Mutating a minibinder against a Shewanella VOC family protein

The target was a VOC family protein from Shewanella.

Target sequence: MSQVVDYQTLMASFADFATRMQKFIHRLGLQVLPQCDHAAIRVNSRQMADKLRQQFLIDGELLSDTQINGRPILIIKLPQALRLEQYRIPCIELPYPKDKHYDSEGWEHIELVLPCEATDCAQLRQALLNRIPTLATVFDGNDAISIKYSSPAGADERLPNPTIAFYCEELCIKVHPHSIEAIIASEAT

Starting minibinder sequence: SLSEEQKKAVEELGNMYDPEFSDGVEKVAELYFKHPENEGAKKIYEKLKNGDAVSLEEIEELLEAAQ

Computed backbone of the complex, before any changes:
């Protein structure tokens, strides 16, 4: 049965999502990265996004409410970090919907940090390959895993944070050089 | 007009980036394939294919100049 998406069901279901993500992390060799800084939720309506905003903010802290392409993207610090293997994930990302309609609402992806000086996706790709040489087969066109870069634009940010997304089936892992909290702190100054 | 191979290459380049950028990225590839003598289009196309940074202003200026 399709389940009602709310704070309680998301938090209760995270362990199953984390188990699937753990397998995907290890398939890519990404478990060597030092930090998972946030997990992202997908919703299909503003009403659902408003509901989750309210529920998460009962005990959580709103770190950012930035408008991107005419919609808010919220970053909320949790009172207790989510657990995924060795990772403690302190934040969630809640984007308000735009044009896309998802088959299911709920946990969408995680983001991992590779600390490095990369300012664009080509540099980030090279930093990943230096750390995890076996990713070369993925970047060379592994049919089961697809790659997306975050943006063609780079350097205009105070702290550039190029992002590479890895997709397999319905799972998504993103990698970037700086945690979301570091990005938010850089924009405050 | 573009060959089927070129149309596939345009789509593949757009798919390398988040959907909100796909239209602009695809238009650069189309411009380059239609006008390979356009050095601006060639430069930006090659950067996009490699994942090197290209400002959105550069993309807009290229596409406006080609209209």
């Amino acid at each position: 049965m399709s389940q009602v998406v709310d704070y309680q069901t998301l938090m209760a279901s995270f362990a199953d999502f984390a188990t699937r993500m753990q397998k995907f992390i290890h398939r890519l060799g990404l478990q060597v990265l030092p930090q998972c800084d946030h997990a992202a939720i997908r919703v299909n309506s503003r009403q659902m996004a408003d509901k989750l905003r309210q529920q998460f903010l009962i005990d959580g802290e709103l770190l950012s409410d930035t408008q991107i392409n005419g919609r808010p993207i919220l970053i909320i610090k949790l009172p207790q970090a989510l657990r995924l293997e060795q990772y403690r994930i302190p934040c969630i990302e809640l984007p308000y919907p735009k044009d896309k309609h998802y088959d299911s609402e709920g946990w969408e992806h995680i983001e991992l940090v590779l600390p490095c000086e990369a300012t664009d996706c080509a540099q980030l790709r090279q930093a990943l390959l230096n750390r995890i040489p076996t990713l070369a087969t993925v970047f060379d066109g592994n049919d089961a895993i697809s790659i997306k870069y975050s943006s063609p634009a780079g350097a205009d940010e105070r702290l550039p944070n190029p992002t590479i997304a890895f997709y397999c089936e319905e799972l998504c892992i993103k990698v970037h050089p700086h945690s979301i909290e570091a990005i938010i702190a850089s924009e405050a100054t | 007009s573009l060959s089927e191979e070129q149309k596939k290459a345009v789509e593949e380049l757009g798919n390398m980036y988040d959907p909100e950028f796909s239209d602009g990225v695809e238009k650069v590839a189309e411009l380059y394939f239609k006008h390979p003598e356009n050095e601006g289009a060639k430069k930006i196309y090659e950067k996009l294919k490699n994942g090197d940074a290209v400002s959105l202003e550069e993309i807009e200026e290229l596409l406006e100049a080609a209209q």

All structures and binding outcomes here are computational estimates, and none has been measured.

The first mutant changed N to I at position 15 and D to Q at position 52. The binder's N15, in its first helix, had a backbone hydrogen bond to the target's K148, while D52 sat in a loop near the like charge of the target's D120. With both mutations made, the binder was predicted to grip the target about as tightly as the incumbent, the best design so far. I15 only grazed K148, and Q52 only grazed the target's D120 and A122. Relief from charge repulsion may have offset the lost bond, or neither may have mattered much. The starting design stayed.

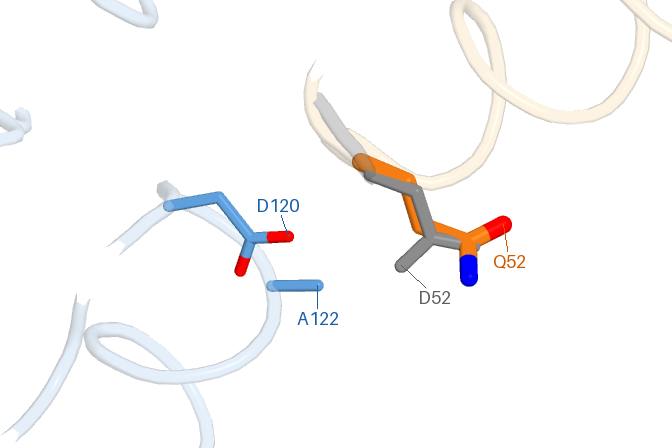
D to Q at position 52, with the old side chain in gray, the new one in orange, and the target's D120 and A122 in blue. Throughout, dashed lines are the polar contacts of just the one model drawn; the discussion ignores those that don't recur across predictions.

Next came D to K at position 18 and F to N at position 21. The binder's loop residue D18 had a backbone hydrogen bond with the target's Y149 and rested against S150, and F21, in the second helix, lay against the target's S151 and P152. This variant was a worse predicted binder than the incumbent and was dropped. It could not be placed reliably on the target. Either the charge reversal or the loss of the aromatic ring could have been responsible.

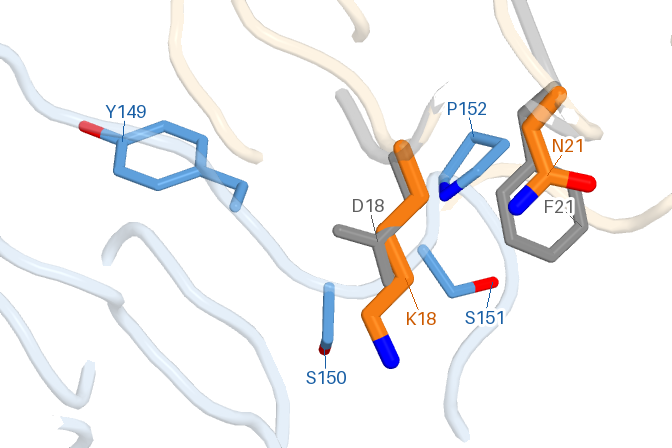
D to K at position 18 and F to N at position 21, overlaid on the earlier pose beside the target's Y149, S150, S151 and P152.

The mutation P to A at position 19 altered a residue in the binder's second helix that had no lasting contact with the target. Modeling suggested that the binder gained affinity, and A19 was carried forward. Alanine made no lasting contact either, and the binder's Y17 and D18 lost their packing against the target's S151 and S150, respectively. The contacts did not explain the gain, though replacing a rigid proline may have let the backbone settle more comfortably.

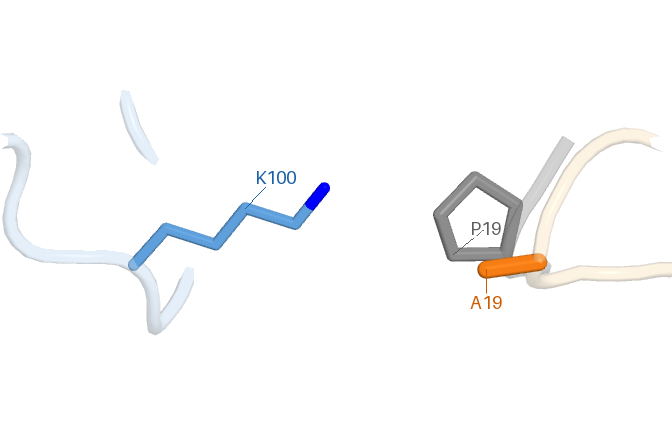
P to A at position 19, shown with the target's K100.

Another mutant changed M to T at position 16, in the first helix, where the binder's methionine lay against the target's Y149 and shared a backbone hydrogen bond with it. Once threonine was in place, the binder was expected to hold the target far more loosely than the incumbent, so it was set aside. No dependable binding arrangement emerged. Threonine is short, polar and branched close to the backbone, which probably suited neither the helix nor the tyrosine ring.

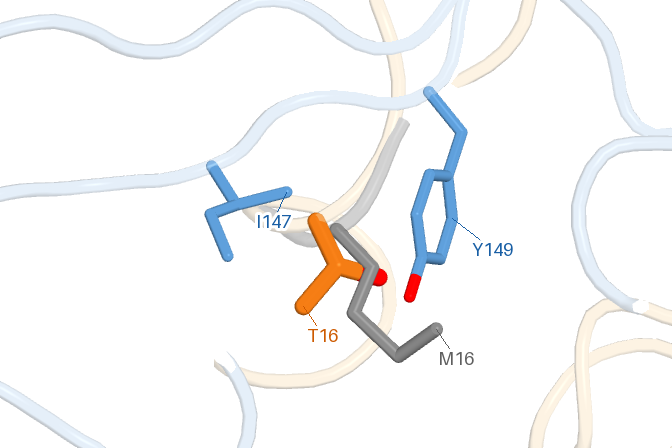
M to T at position 16, near the target's I147 and Y149.

In the third helix, L to V at position 48 replaced a binder leucine that leaned on the target's P152. The valine variant was predicted to be a much worse binder than the incumbent and was not kept. Its position on the target was uncertain. Valine is hydrophobic too, but its shorter reach may have left a gap against the proline or within the binder's own core.

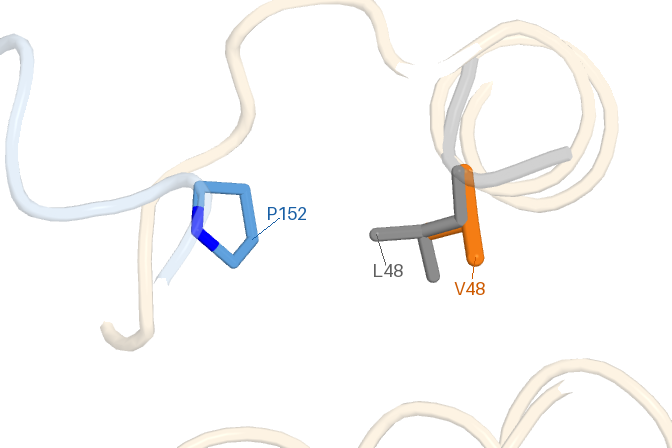
L to V at position 48, overlaid on the earlier pose with the target's P152.

Nearby, N to D at position 50 changed a binder residue that hydrogen bonded to the target's R125 through both backbone and side chain. Modeling indicated a large loss of affinity, and N50 stayed. The mutant had no well-defined bound structure. Aspartate beside arginine might seem a natural salt bridge, but it cannot donate a side-chain hydrogen bond as asparagine can, and it may have added unwelcome charge near the binder's D52 and the target's D120.

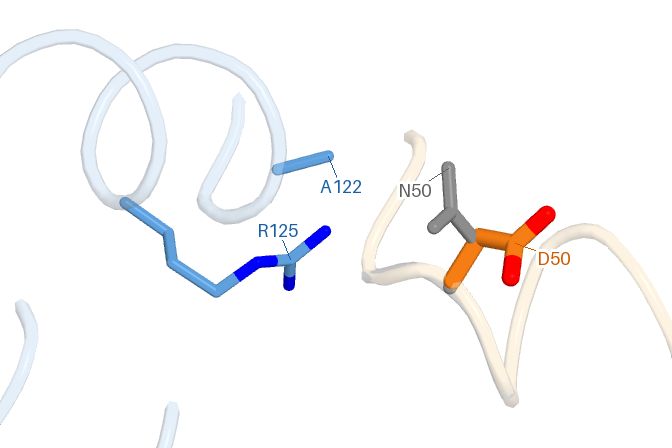
N to D at position 50, overlaid on the earlier pose with the target's A122 and R125.

The mutation M to Q at position 16 returned to the binder methionine that nestled against the target's Y149 and bonded to its backbone. With glutamine there, the predicted grip was far looser than the incumbent's, and the mutant was discarded. The model could not settle on a placement. Glutamine is about as long as methionine, so length alone seemed insufficient and a nonpolar surface probably mattered.

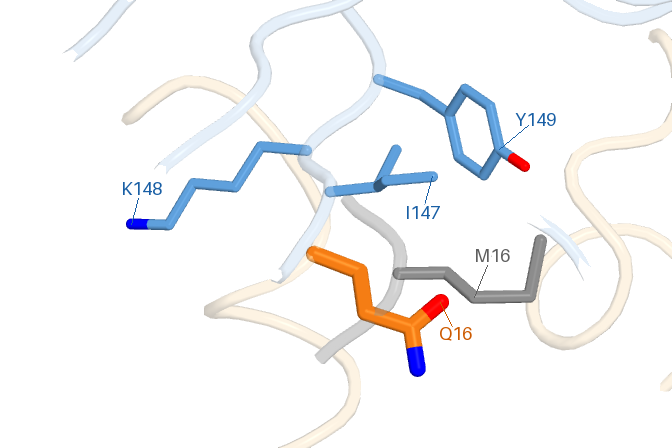
M to Q at position 16, with the target's I147, K148 and Y149.

Then L to M at position 48 swapped the binder leucine touching the target's P152 for a flexible, unbranched side chain. In the calculations, this variant was a far poorer binder than the incumbent, and leucine was retained. No trustworthy complex was found. Since valine had fared similarly, the position seemed to need leucine's particular shape as well as its hydrophobicity.

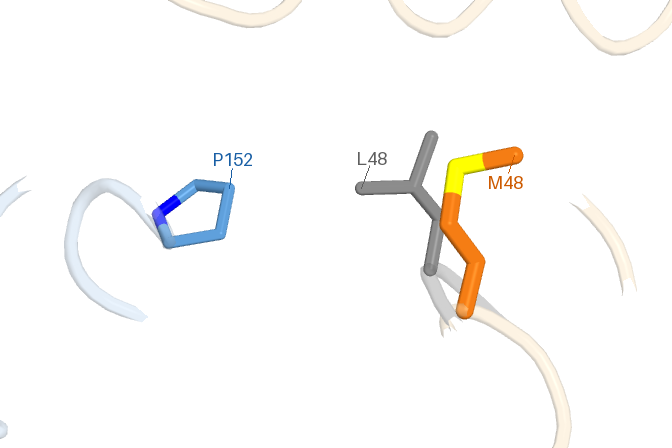
L to M at position 48, superimposed on the earlier pose beside the target's P152.

With M to Y at position 16, an aromatic ring replaced the binder methionine that had side-chain and backbone contact with the target's Y149. Modeling suggested that affinity fell sharply, so the incumbent stood. The binding geometry was again unresolved. Two tyrosines can stack, but this one may have been too bulky. Together, the three replacements pointed toward a medium-sized, nonpolar side chain.

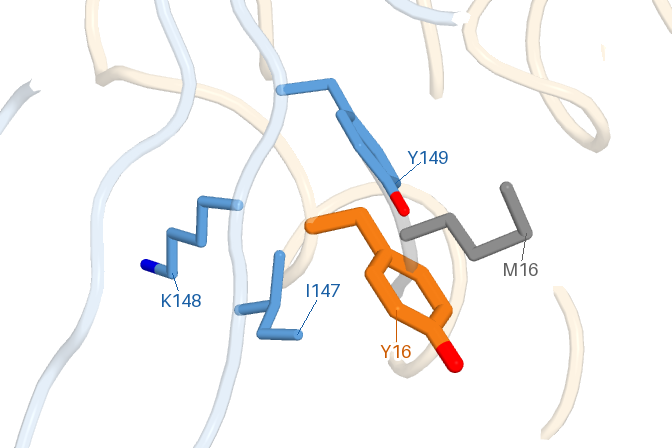
M to Y at position 16, alongside the target's I147, K148 and Y149.

One residue along, Y to E at position 17 changed a binder loop tyrosine that sat against the target's Y149 and P152. Once glutamate was introduced, the binder was predicted to grip much more weakly than the incumbent, and Y17 was kept. The mutant could not be positioned with any certainty. A charged, flexible side chain was probably a poor substitute for a broad ring against these largely nonpolar neighbors.

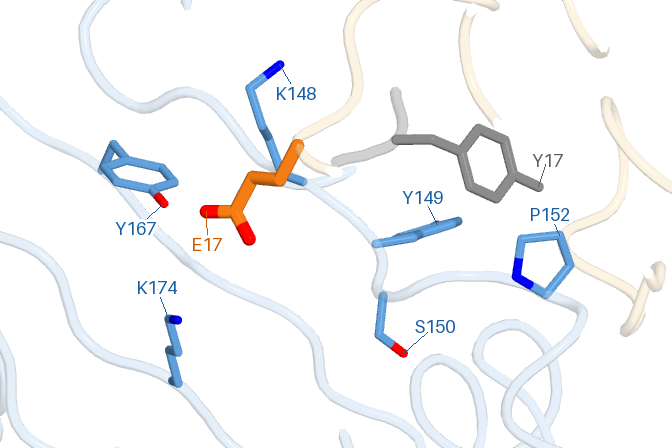
Y to E at position 17, overlaid on the earlier pose among target residues including Y149, S150 and P152.

The mutation G to L at position 51 added a side chain to a binder loop residue whose backbone hydrogen bonded with the backbone of the target's C121 and A122. This variant was a far better predicted binder than the incumbent and took its place. L51 preserved those bonds and also tucked against the target's C121, A122 and Y149, apparently covering a hydrophobic patch that glycine had left bare. Elsewhere, the binder's E20 gained a salt bridge with the target's R71, while M16 lost its packing against Y149, and Y17 and L48 lost theirs against P152. A shift across the interface may therefore have contributed.

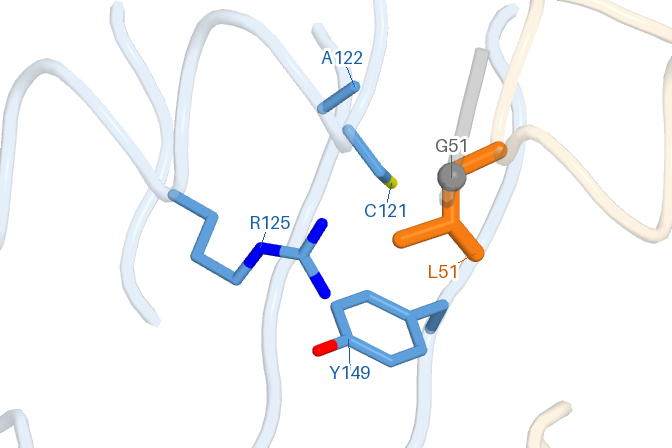
G to L at position 51, with the target's C121, A122, R125 and Y149.

In the fourth helix, L to A at position 56 shortened a binder leucine that by now only brushed the target's N69. Modeling suggested that the binder lost affinity, and the mutation was not adopted. A56 had no persistent target contact, and the binder's L51 lost its backbone hydrogen bond with the target's C121. The leucine may have been supporting the binder's fold and thereby positioning the loop.

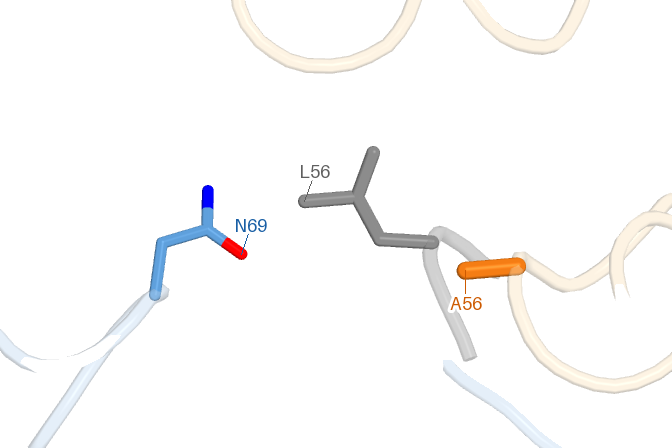
L to A at position 56, shown with the target's N69.

Back in that loop, A to W at position 53 enlarged a binder residue that had only glancing contact with the target's T119, D120, S151 and P152. With tryptophan installed, the binder was expected to grip more tightly than the incumbent, and W53 was carried forward. Its rings lay against the target's S151, P160 and P162. Prolines make good partners for aromatic rings, and tryptophan probably reached a surface that alanine was too small to use.

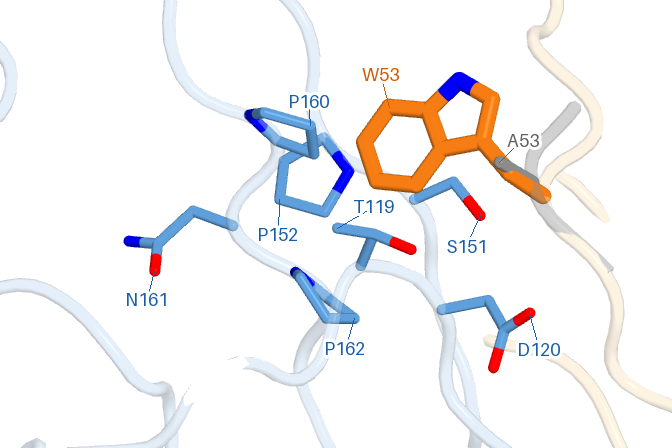
A to W at position 53, among target residues including S151, P152, P160 and P162.

A double mutant combined E to G at position 20 with L to D at position 51. The binder's E20, in the second helix, had a hydrogen bond to the target's N69 and a salt bridge with R71, while L51 had backbone bonds to the target's C121 and A122 and nestled against them and Y149. The variant was predicted to be a much worse binder than the incumbent, and both mutations were dropped. It yielded no convincing complex. Glycine removed a charged partner and can destabilize a helix, and aspartate put a charge on a hydrophobic patch, so either could have done the damage.

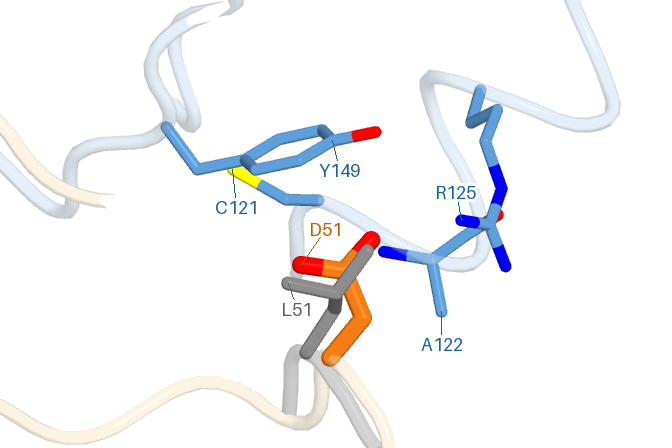
L to D at position 51, overlaid on the earlier pose with the target's C121, A122, R125 and Y149.

On its own, L to G at position 51 restored the binder's original residue, removing the side chain that met the target's C121, A122 and Y149. Modeling pointed to a steep loss of affinity, and L51 stayed. The binder's placement became unreliable. Glycine had supported the backbone bonds in earlier designs, so this reversal strengthened the inference that the leucine side chain itself was valuable.

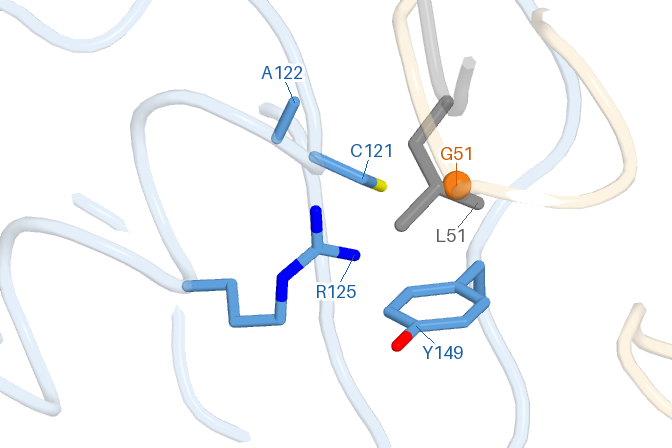
L to G at position 51, beside the target's C121, A122, R125 and Y149.

The mutation Y to I at position 17 replaced the binder ring that still rested on the target's Y149. Once isoleucine was there, the computed grip was far looser than the incumbent's, and the mutant was rejected. The binder adopted a different pose, with I17 against the target's R71 and P95. Neither a charged nor an aliphatic replacement had served, suggesting that the tyrosine ring helped hold the original orientation.

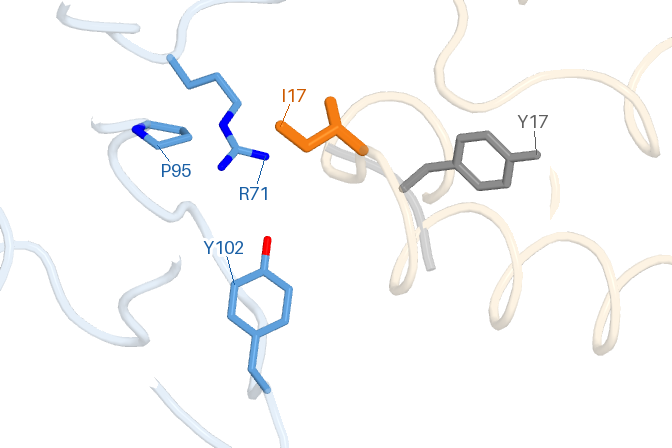
Y to I at position 17, with the old binder laid onto the new pose near the target's R71, P95 and Y102.

Another pair was M to L at position 16 and D to G at position 52. The binder's M16 at this point had only its backbone bond with the target's Y149, and D52 still lay near the negative charge of the target's D120. This variant was a better predicted binder than the incumbent, and both mutations were kept. L16 maintained the bond and restored packing against Y149, while G52 lightly touched the target's D120 and S151. Leucine matched the apparent preference for a medium-sized, nonpolar residue, and glycine removed a likely repulsion, but neither could be credited alone.

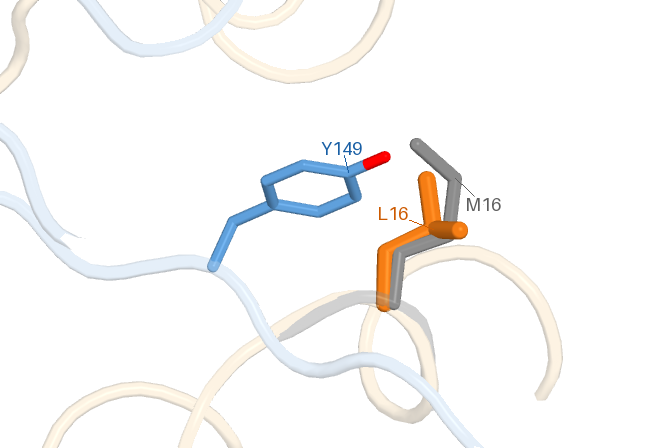
M to L at position 16, next to the target's Y149.

In the second helix, F to I at position 21 replaced a binder phenylalanine that now lay across the target's S150 and S151. Modeling suggested that the binder lost a great deal of affinity, so F21 remained. I21 made no sustained contact with the target. Isoleucine probably lacked the reach and flat face of the ring, as had the asparagine tried earlier.

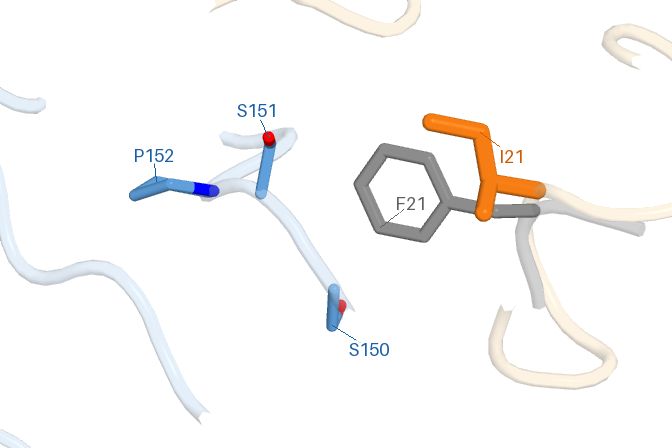
F to I at position 21, with the target's S150, S151 and P152.

The best design overall carried M to L at position 16, P to A at position 19, G to L at position 51, D to G at position 52 and A to W at position 53. It was predicted to bind far better than the starting design, with a confidently modeled interface.

Final sequence: SLSEEQKKAVEELGNLYDAEFSDGVEKVAELYFKHPENEGAKKIYEKLKNLGWVSLEEIEELLEAAQ

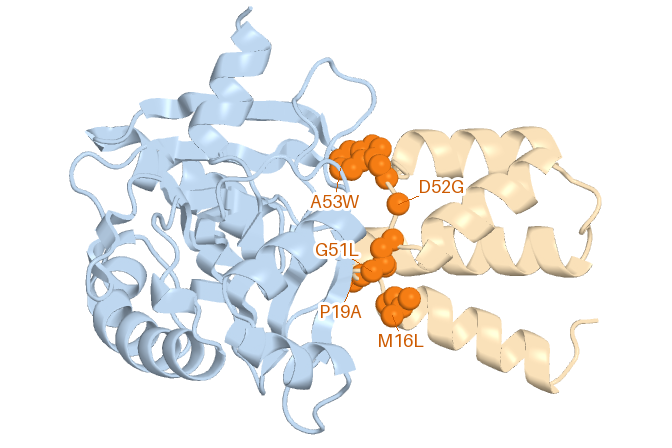
The final complex, with the target in pale blue, the binder in pale orange, and side chains that differ from the start as orange spheres.

The predictions favored a binder that held the target's K148 to S151 stretch with backbone hydrogen bonds and close packing. The binder's N15 bonded to K148, L16 and D18 bonded to the backbone of Y149, and D18 also bonded to the target's Y167. Around those bonds, the preferred side chains were a medium-sized nonpolar one at position 16 and aromatic ones at 17 and 21. In the binder's other contact loop, the predictions favored leucine at 51, against the target's C121, A122 and Y149, and tryptophan at 53, against S151, A153 and P160 to P162. Glycine at 52 suited the design, though its contribution was never isolated.

The predictions also favored alanine over proline at binder position 19 and keeping L48, N50 and L56, although none was among the final interface's main contacts. The changes to avoid were polar or bulky residues at 16, loss of the rings at 17 and 21, aspartate at 50, and removal of the hydrophobic side chain at 51.